Client: A methionine on a strand of my target, a PqqD family protein from Deinococcus, lies among the aromatic side chains of a 94-residue minibinder.

The target is: MWEAHPEVLVTDLGDELVLMHTGSSQMFQLNGSGRVVWQALPATTRQIASTLTGAFEVEDSQAERDADTLLADLEAKNLIQRR

The starting binder is: SKEELIEILEAILRFENIHLNYLIGKGAPRSWIREVESLIRQSEELLEKAKNSDGSKLPEYVERYKSILRRFVRFYRKHGPFPDFAVKGDEDNN

In silico complex, binder last:
């Protein structure tokens, strides 16, 4: 189960999210599928893949790979954490 | 809420000042420095208004801070040293 890191402040600019990690003093921007994944939190990897399949015209296996890739990137940047 | 707006503006100011110090340290063009200084001034003015507000103008102030942040993010992506994962964007083809 993934959740947003508690030190991240989020601003929704409509077509993108701006994430400000106050602990690391780094700023990040999410749009497209990254935005959709973020807004599904808290969620499991499987739930995120289902959200991607529901929101986009992609096969289930591609949605799972996309979810894994996005979640790994977000975790590496300290934007999400395991519950 | 007013407290959330104040927290966001204080964070924006912190990131704006970090970037300003970076630009000064690298000797960036004066026009870049002036742009960030303008954003800082606008952020400070809005923060002061938010602190003194009774809450009736919060929707207006929220729209204004988003405008400031949009400009700063655009500038930050263009001129910053920080990792920009802005996104892989939409990596799936929908």
């Amino acid at each position: 189960m993934w959740e947003a890191h508690p030190e991240v402040l989020v601003t929704d600019l409509g077509d993108e999210l701006v994430l400000m990690h106050t602990g690391s003093s780094q700023m990040f921007q999410l749009n497209g599928s990254g935005r959709v994944v973020w807004q599904a939190l808290p969620a499991t990897t499987r739930q995120i893949a289902s959200t991607l399949t529901g929101a986009f015209e992609v096969e289930d296996s591609q949605a799972e790979r996309d979810a894994d890739t996005l979640l790994a990137d977000l975790e590496a940047k300290n934007l999400i954490q395991r519950r | 809420s007013k407290e959330e707006l104040i927290e966001i503006l204080e964070a924006i100011l912190r990131f704006e000042n970090i970037h300003l110090n970076y630009l000064i340290g690298k000797g960036a063009p004066r026009s870049w420095i002036r742009e960030v200084e303008s954003l800082i001034r606008q952020s400070e003015e809005l923060l002061e208004k938010a602190k003194n507000s009774d809450g009736s103008k919060l929707p207006e102030y929220v729209e204004r801070y988003k405008s400031i942040l949009r400009r700063f993010v655009r500038f930050y992506r263009k001129h910053g040293p920080f990792p920009d994962f802005a996104v892989k964007g939409d990596e799936d083809n929908n």

Consultant: That is target M27. Every structure and binding effect here comes from computation rather than measurement.

Client: Round one is K66G, in binder helix 3. The lysine touches target T11 and L13 and hydrogen-bonds to the D12 backbone. What happens?

Consultant: Computed binding goes down, so the start remains the working design. No reliable pose emerges; glycine probably forfeits those contacts and loosens the helix.

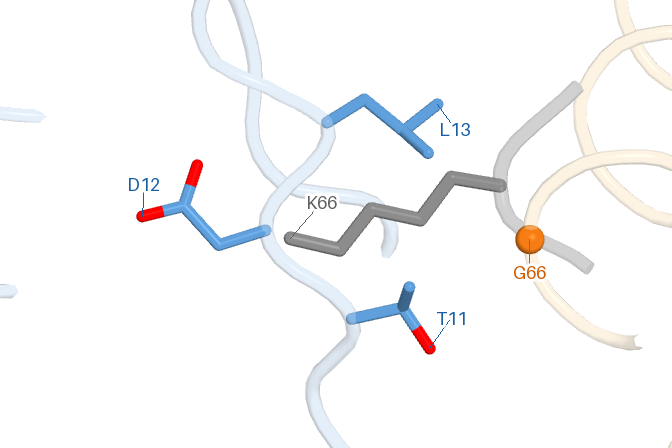
K66G by target T11, D12 and L13, with the old side chain gray, the new orange and target residues blue. These views use one predicted model apiece and draw its polar contacts as dashes; the text goes by what most predictions agree on, which may be fewer bonds.

Client: What about F85W, where the binder's strand meets target F28 and Q29?

Consultant: Predicted affinity barely moves. Tryptophan finds no lasting contact, while binder R77 gains a salt bridge to target E16, perhaps compensating.

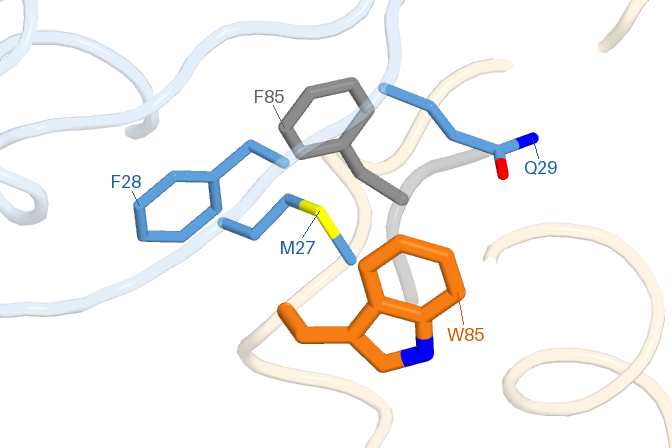
F85W near target M27, F28 and Q29, the old binder overlaid on the new pose.

Client: And N93H, at a loop position with no stable target contact?

Consultant: The predicted effect is neutral, probably because histidine stays equally unengaged.

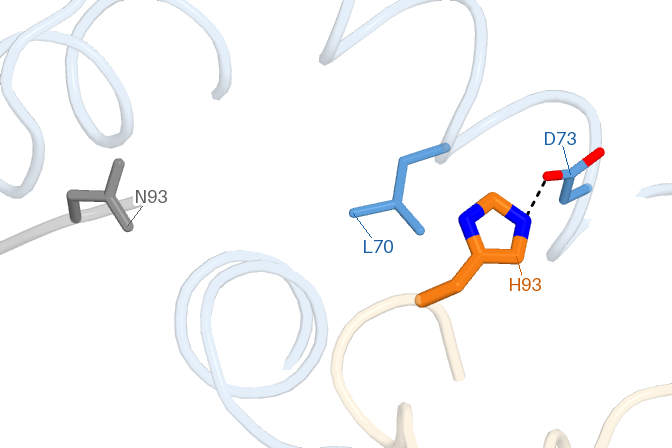
N93H with target L70 and D73, the old binder overlaid on the new pose.

Client: R70M comes with F85N. The arginine touches target L13 and hydrogen-bonds to its backbone; the phenylalanine meets F28 and Q29.

Consultant: Predicted affinity is lower, with no dependable pose. Losing the hydrogen bond or the aromatic packing could be responsible.

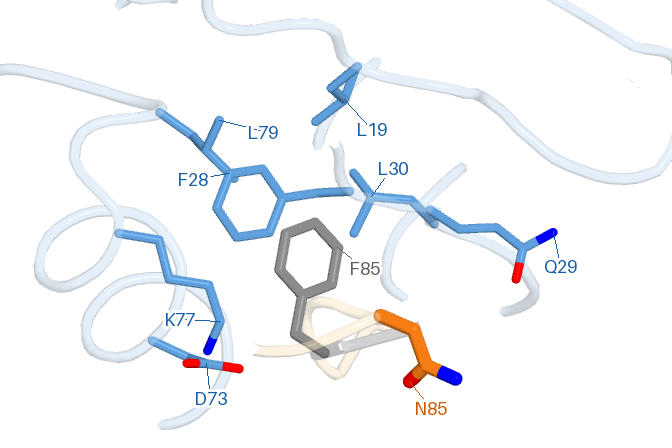
F85N overlaid on the earlier pose, near target F28, Q29 and L30.

Client: How about I12V with D92E? In helix 1, I12 rests on target M20; D92 is in a loop without steady contact.

Consultant: Computed binding holds level, so we keep the start. Valine still reaches M20, apparently sufficing, and glutamate stays free. Binder I8 now meets target L9, and binder Y65 hydrogen-bonds to target T11.

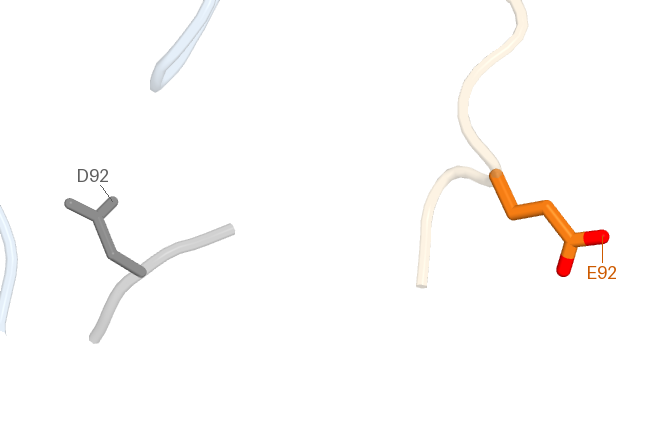
D92E, the old binder overlaid on the new pose, with no target residue near enough to draw.

Client: Next is I8H. This helix 1 isoleucine only grazes target T11 and M20.

Consultant: Computed binding goes up, and I8H enters the working design. Histidine lies against target L9 and hydrogen-bonds to the V10 backbone. Its ring likely suits this strand by offering both packing and a polar partner.

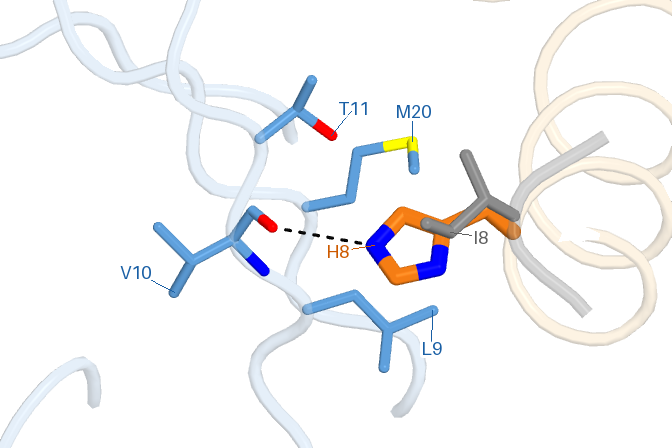
I8H beside target L9, V10, T11 and M20.

Client: What of E7F with R77N? E7 touches target L9; R77 forms a salt bridge with target E16 and a hydrogen bond with Q29.

Consultant: Predicted affinity is similar. The pose shifts and the bridge goes, but phenylalanine keeps the L9 contact and asparagine the Q29 bond, which may be enough.

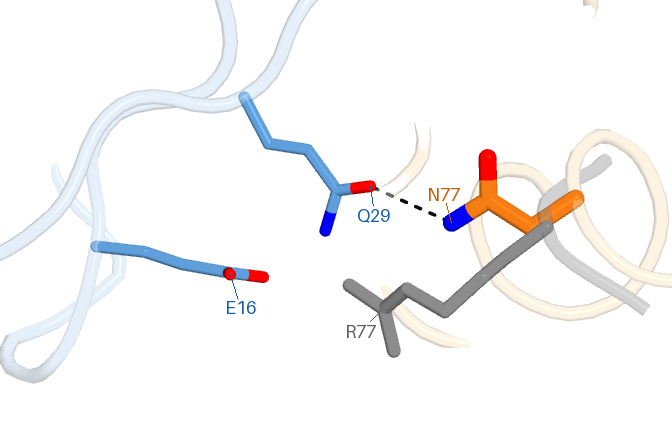
R77N with target E16 and Q29.

Client: And Y65F with L69Y, in helix 3? Y65 skims target T11 and M20, while L69 sits against T11 and V18.

Consultant: The predicted effect is strongly negative, and no trustworthy pose results. Tyrosine may be too bulky for the leucine's place, though removing the Y65 hydroxyl could also matter.

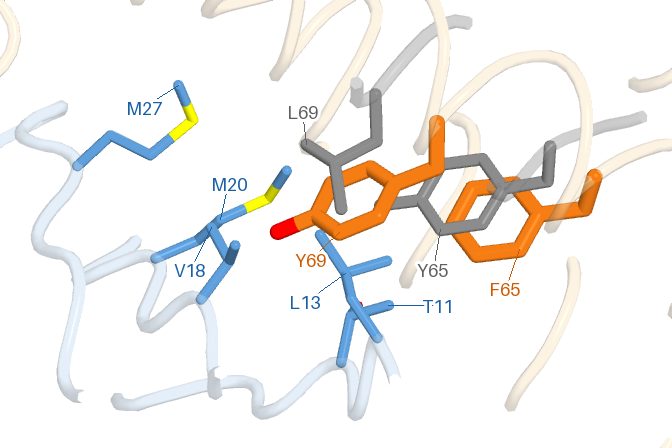
L69Y and Y65F with target T11, V18 and M20.

Client: A11P is paired with F15Y in helix 1. A11 brushes target L9, M20 and T22; F15 covers M20, S25, Q26 and M27.

Consultant: Computed binding goes down. Proline contacts L9 and T22, and tyrosine loses Q26. Binder D84 and A86 gain backbone bonds to target M27, but binder F72 leaves M27 and V73 leaves target V18. Proline may distort the helix, although neither substitution is isolated.

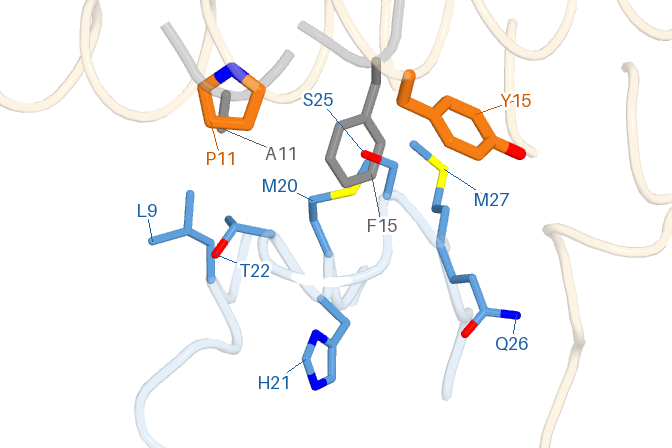
F15Y and A11P with target L9, M20, T22 and M27.

Client: What about F15Q with K88I? F15 covers that same patch, and K88, on the binder's strand, has no steady partner.

Consultant: Predicted affinity is much higher, and both join the working design. Glutamine hydrogen-bonds to the target S25 backbone and lies along S25, Q26 and M27. Isoleucine nestles against target F28, L30, L74 and K77, its backbone bonding with Q29 and N31. The backbones of binder P83 and D84 also bond to target Q26 and M27, respectively. Strand pairing reinforced by hydrophobic burial is a plausible reason, but the credit belongs to the pair.

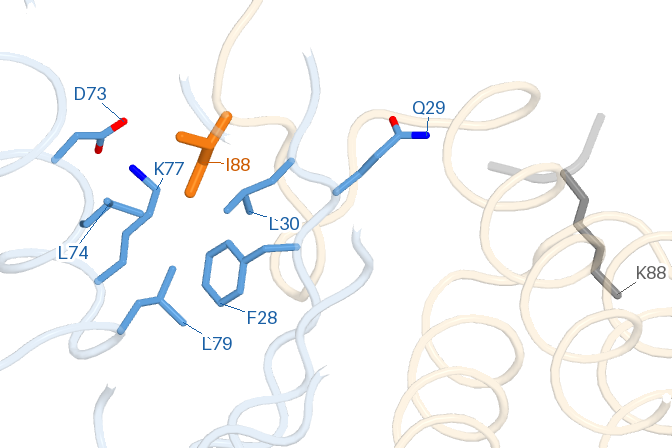
K88I among target F28, L30, L74 and K77, the old binder overlaid on the new pose.

Client: Then A86S with I88Y? A86 touches target F28 and pairs with the M27 and Q29 backbones; I88 occupies the patch just described.

Consultant: Computed binding is essentially unchanged. Both keep their backbone pairing, probably what matters. Tyrosine trades target K77 for L70 and D73, and binder P83 loses its bond.

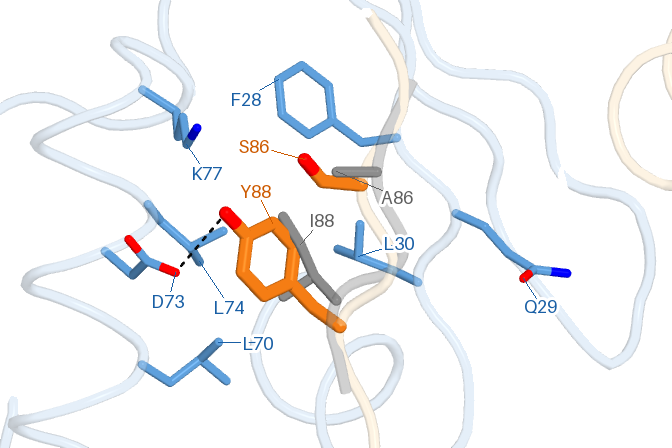
I88Y and A86S with target F28, L30, L70 and L74.

Client: How does A11F fare? The alanine now rests on target M20.

Consultant: Predicted affinity is far lower. Phenylalanine spreads over target M20, H21, T22, S25 and M27, but binder L69 and Y76 lose M27, and V73 loses target V18. The ring seems to wedge helix 3 away.

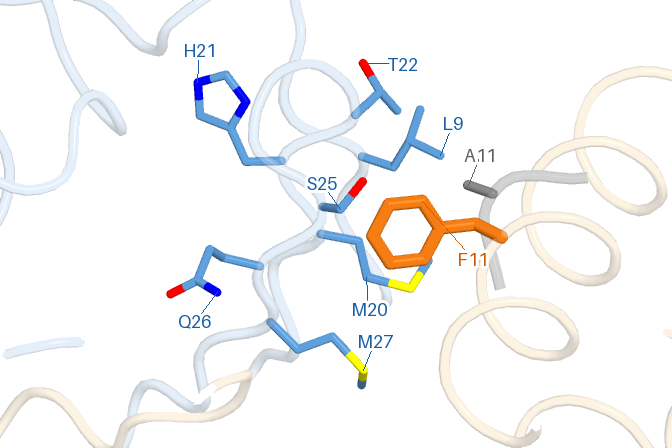
A11F against target M20, H21, T22, S25 and M27.

Client: And R14A, whose arginine only skims target T22?

Consultant: The predicted effect is negligible. Alanine makes no lasting contact, suggesting that the arginine contributes little.

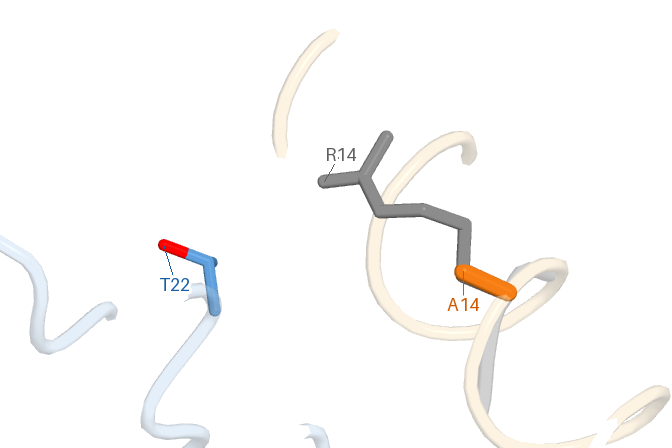
R14A near target T22.

Client: Q15S comes with K66I. Q15 bonds to the target S25 backbone and touches Q26 and M27; K66 holds target T11, D12 and L13.

Consultant: Computed binding goes down sharply. Serine hardly reaches S25 and M27, isoleucine just brushes L13, and binder L69 loses target M27. Giving up both hydrogen bonds may explain it.

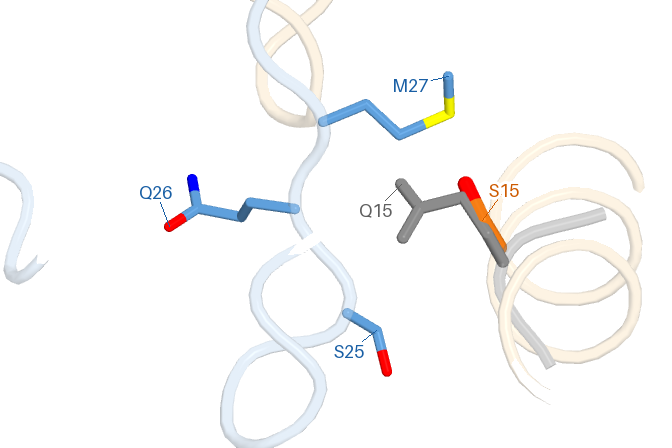
Q15S beside target S25, Q26 and M27.

Client: Suppose K66I accompanies L69M instead? K66 has those same partners, and L69 touches target T11, L13, V18 and M27.

Consultant: Predicted affinity stays about level. Isoleucine makes only glancing contacts, methionine meets T11, V18 and M20, and binder Y65 hydrogen-bonds to T11. That hints at Q15S as the previous round's problem, unless these new contacts compensate.

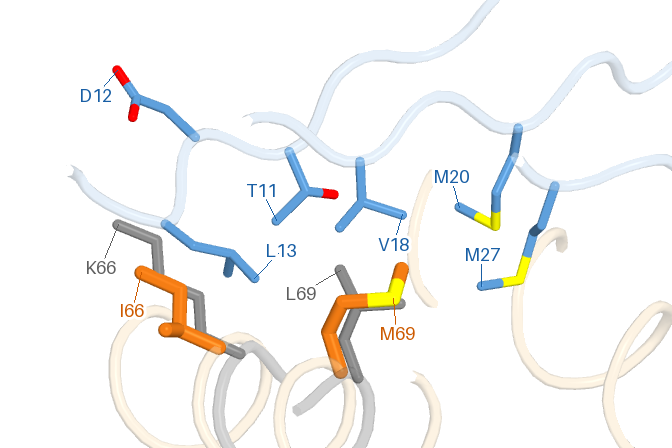
L69M and K66I with target T11, D12, L13 and V18.

Client: What does I12L do, where isoleucine leans on target M20?

Consultant: Computed binding scarcely changes. Leucine keeps M20, apparently an equivalent hydrophobic partner, although binder L69 loses target L13.

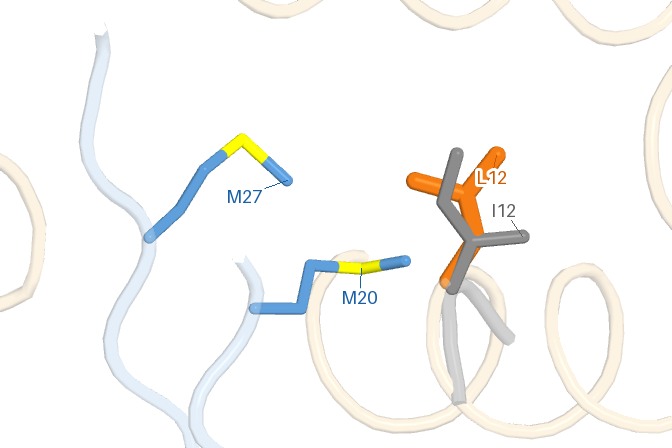
I12L near target M20 and M27.

Client: And A86E? The alanine touches target F28 and pairs with M27 and Q29.

Consultant: The predicted effect is neutral. Glutamate keeps those contacts and adds a salt bridge to target K77, but binder I88 loses K77, so the changes may cancel.

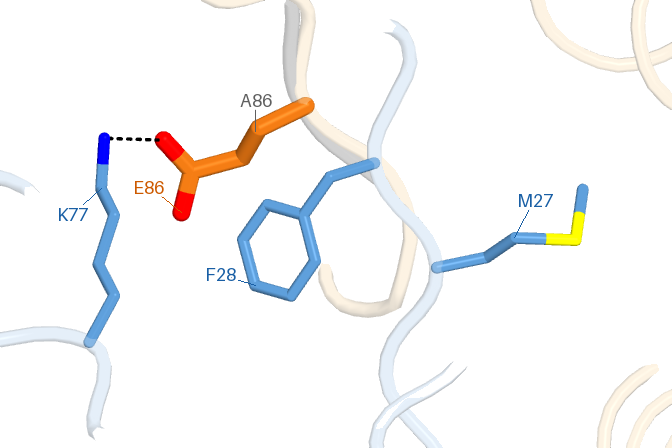
A86E with target M27, F28 and K77.

Client: What about A11F with I12Y? Both original residues contact target M20.

Consultant: The predicted effect is heavily negative. Phenylalanine reaches target M20, H21, T22 and S25, while tyrosine barely engages. Helix 3 loses the same contacts as with A11F alone, so crowding at position 11 could suffice.

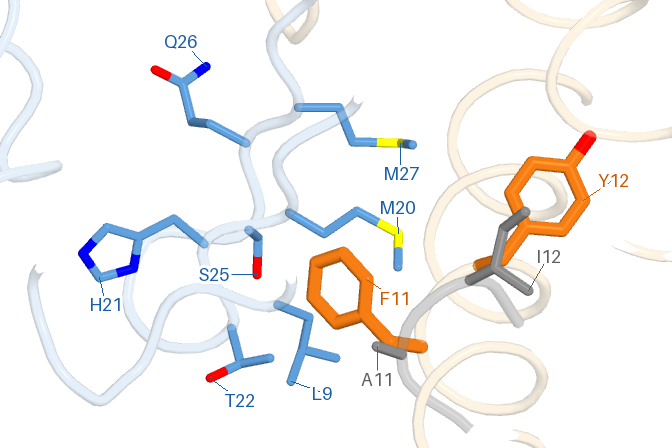
A11F and I12Y with target M20, H21, T22 and S25.

Client: And L69M with R70M? L69 touches target T11, L13, V18 and M27, and R70 rests on L13.

Consultant: Predicted affinity is much the same. Binder M69 meets target V18 and M20, M70 keeps L13, and binder Y65 bonds to target T11. Flexible methionines seem adequate at both positions.

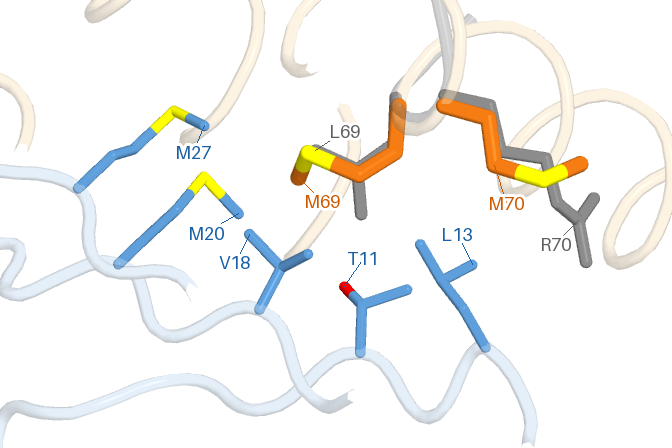
L69M and R70M with target T11, L13, V18 and M20.

Client: Which design comes out best overall?

Consultant: The working design carrying I8H, F15Q and K88I, with predicted affinity far above the start: SKEELIEHLEAILRQENIHLNYLIGKGAPRSWIREVESLIRQSEELLEKAKNSDGSKLPEYVERYKSILRRFVRFYRKHGPFPDFAVIGDEDNN

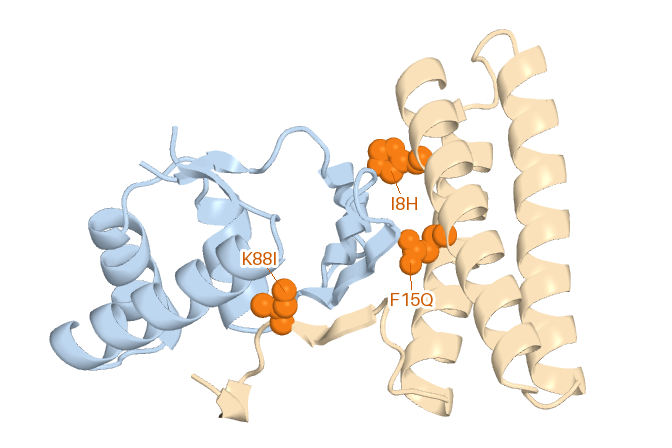
The final complex, target pale blue and binder pale orange, with I8H, F15Q and K88I as orange spheres.

Client: So what does this target want from a binder?

Consultant: The predictions favor backbone pairing with target M27, Q29 and N31, with isoleucine or tyrosine at binder position 88 covering target F28, L30 and L74. In helix 1, they favor polar side chains that reach the target backbone, H8 and Q15, with a small A11 and an aliphatic residue at 12 against target M20. In helix 3, they favor leucine or methionine at 69, V73 on target V18, and F72 and Y76 on target M27.

They disfavor phenylalanine at 11 and glycine at 66. Proline at 11, serine at 15, tyrosine at 69 and asparagine at 85 are suspect, though each appears only in a pair. Extra contacts bring no predicted benefit when they pull helix 3 off its patch.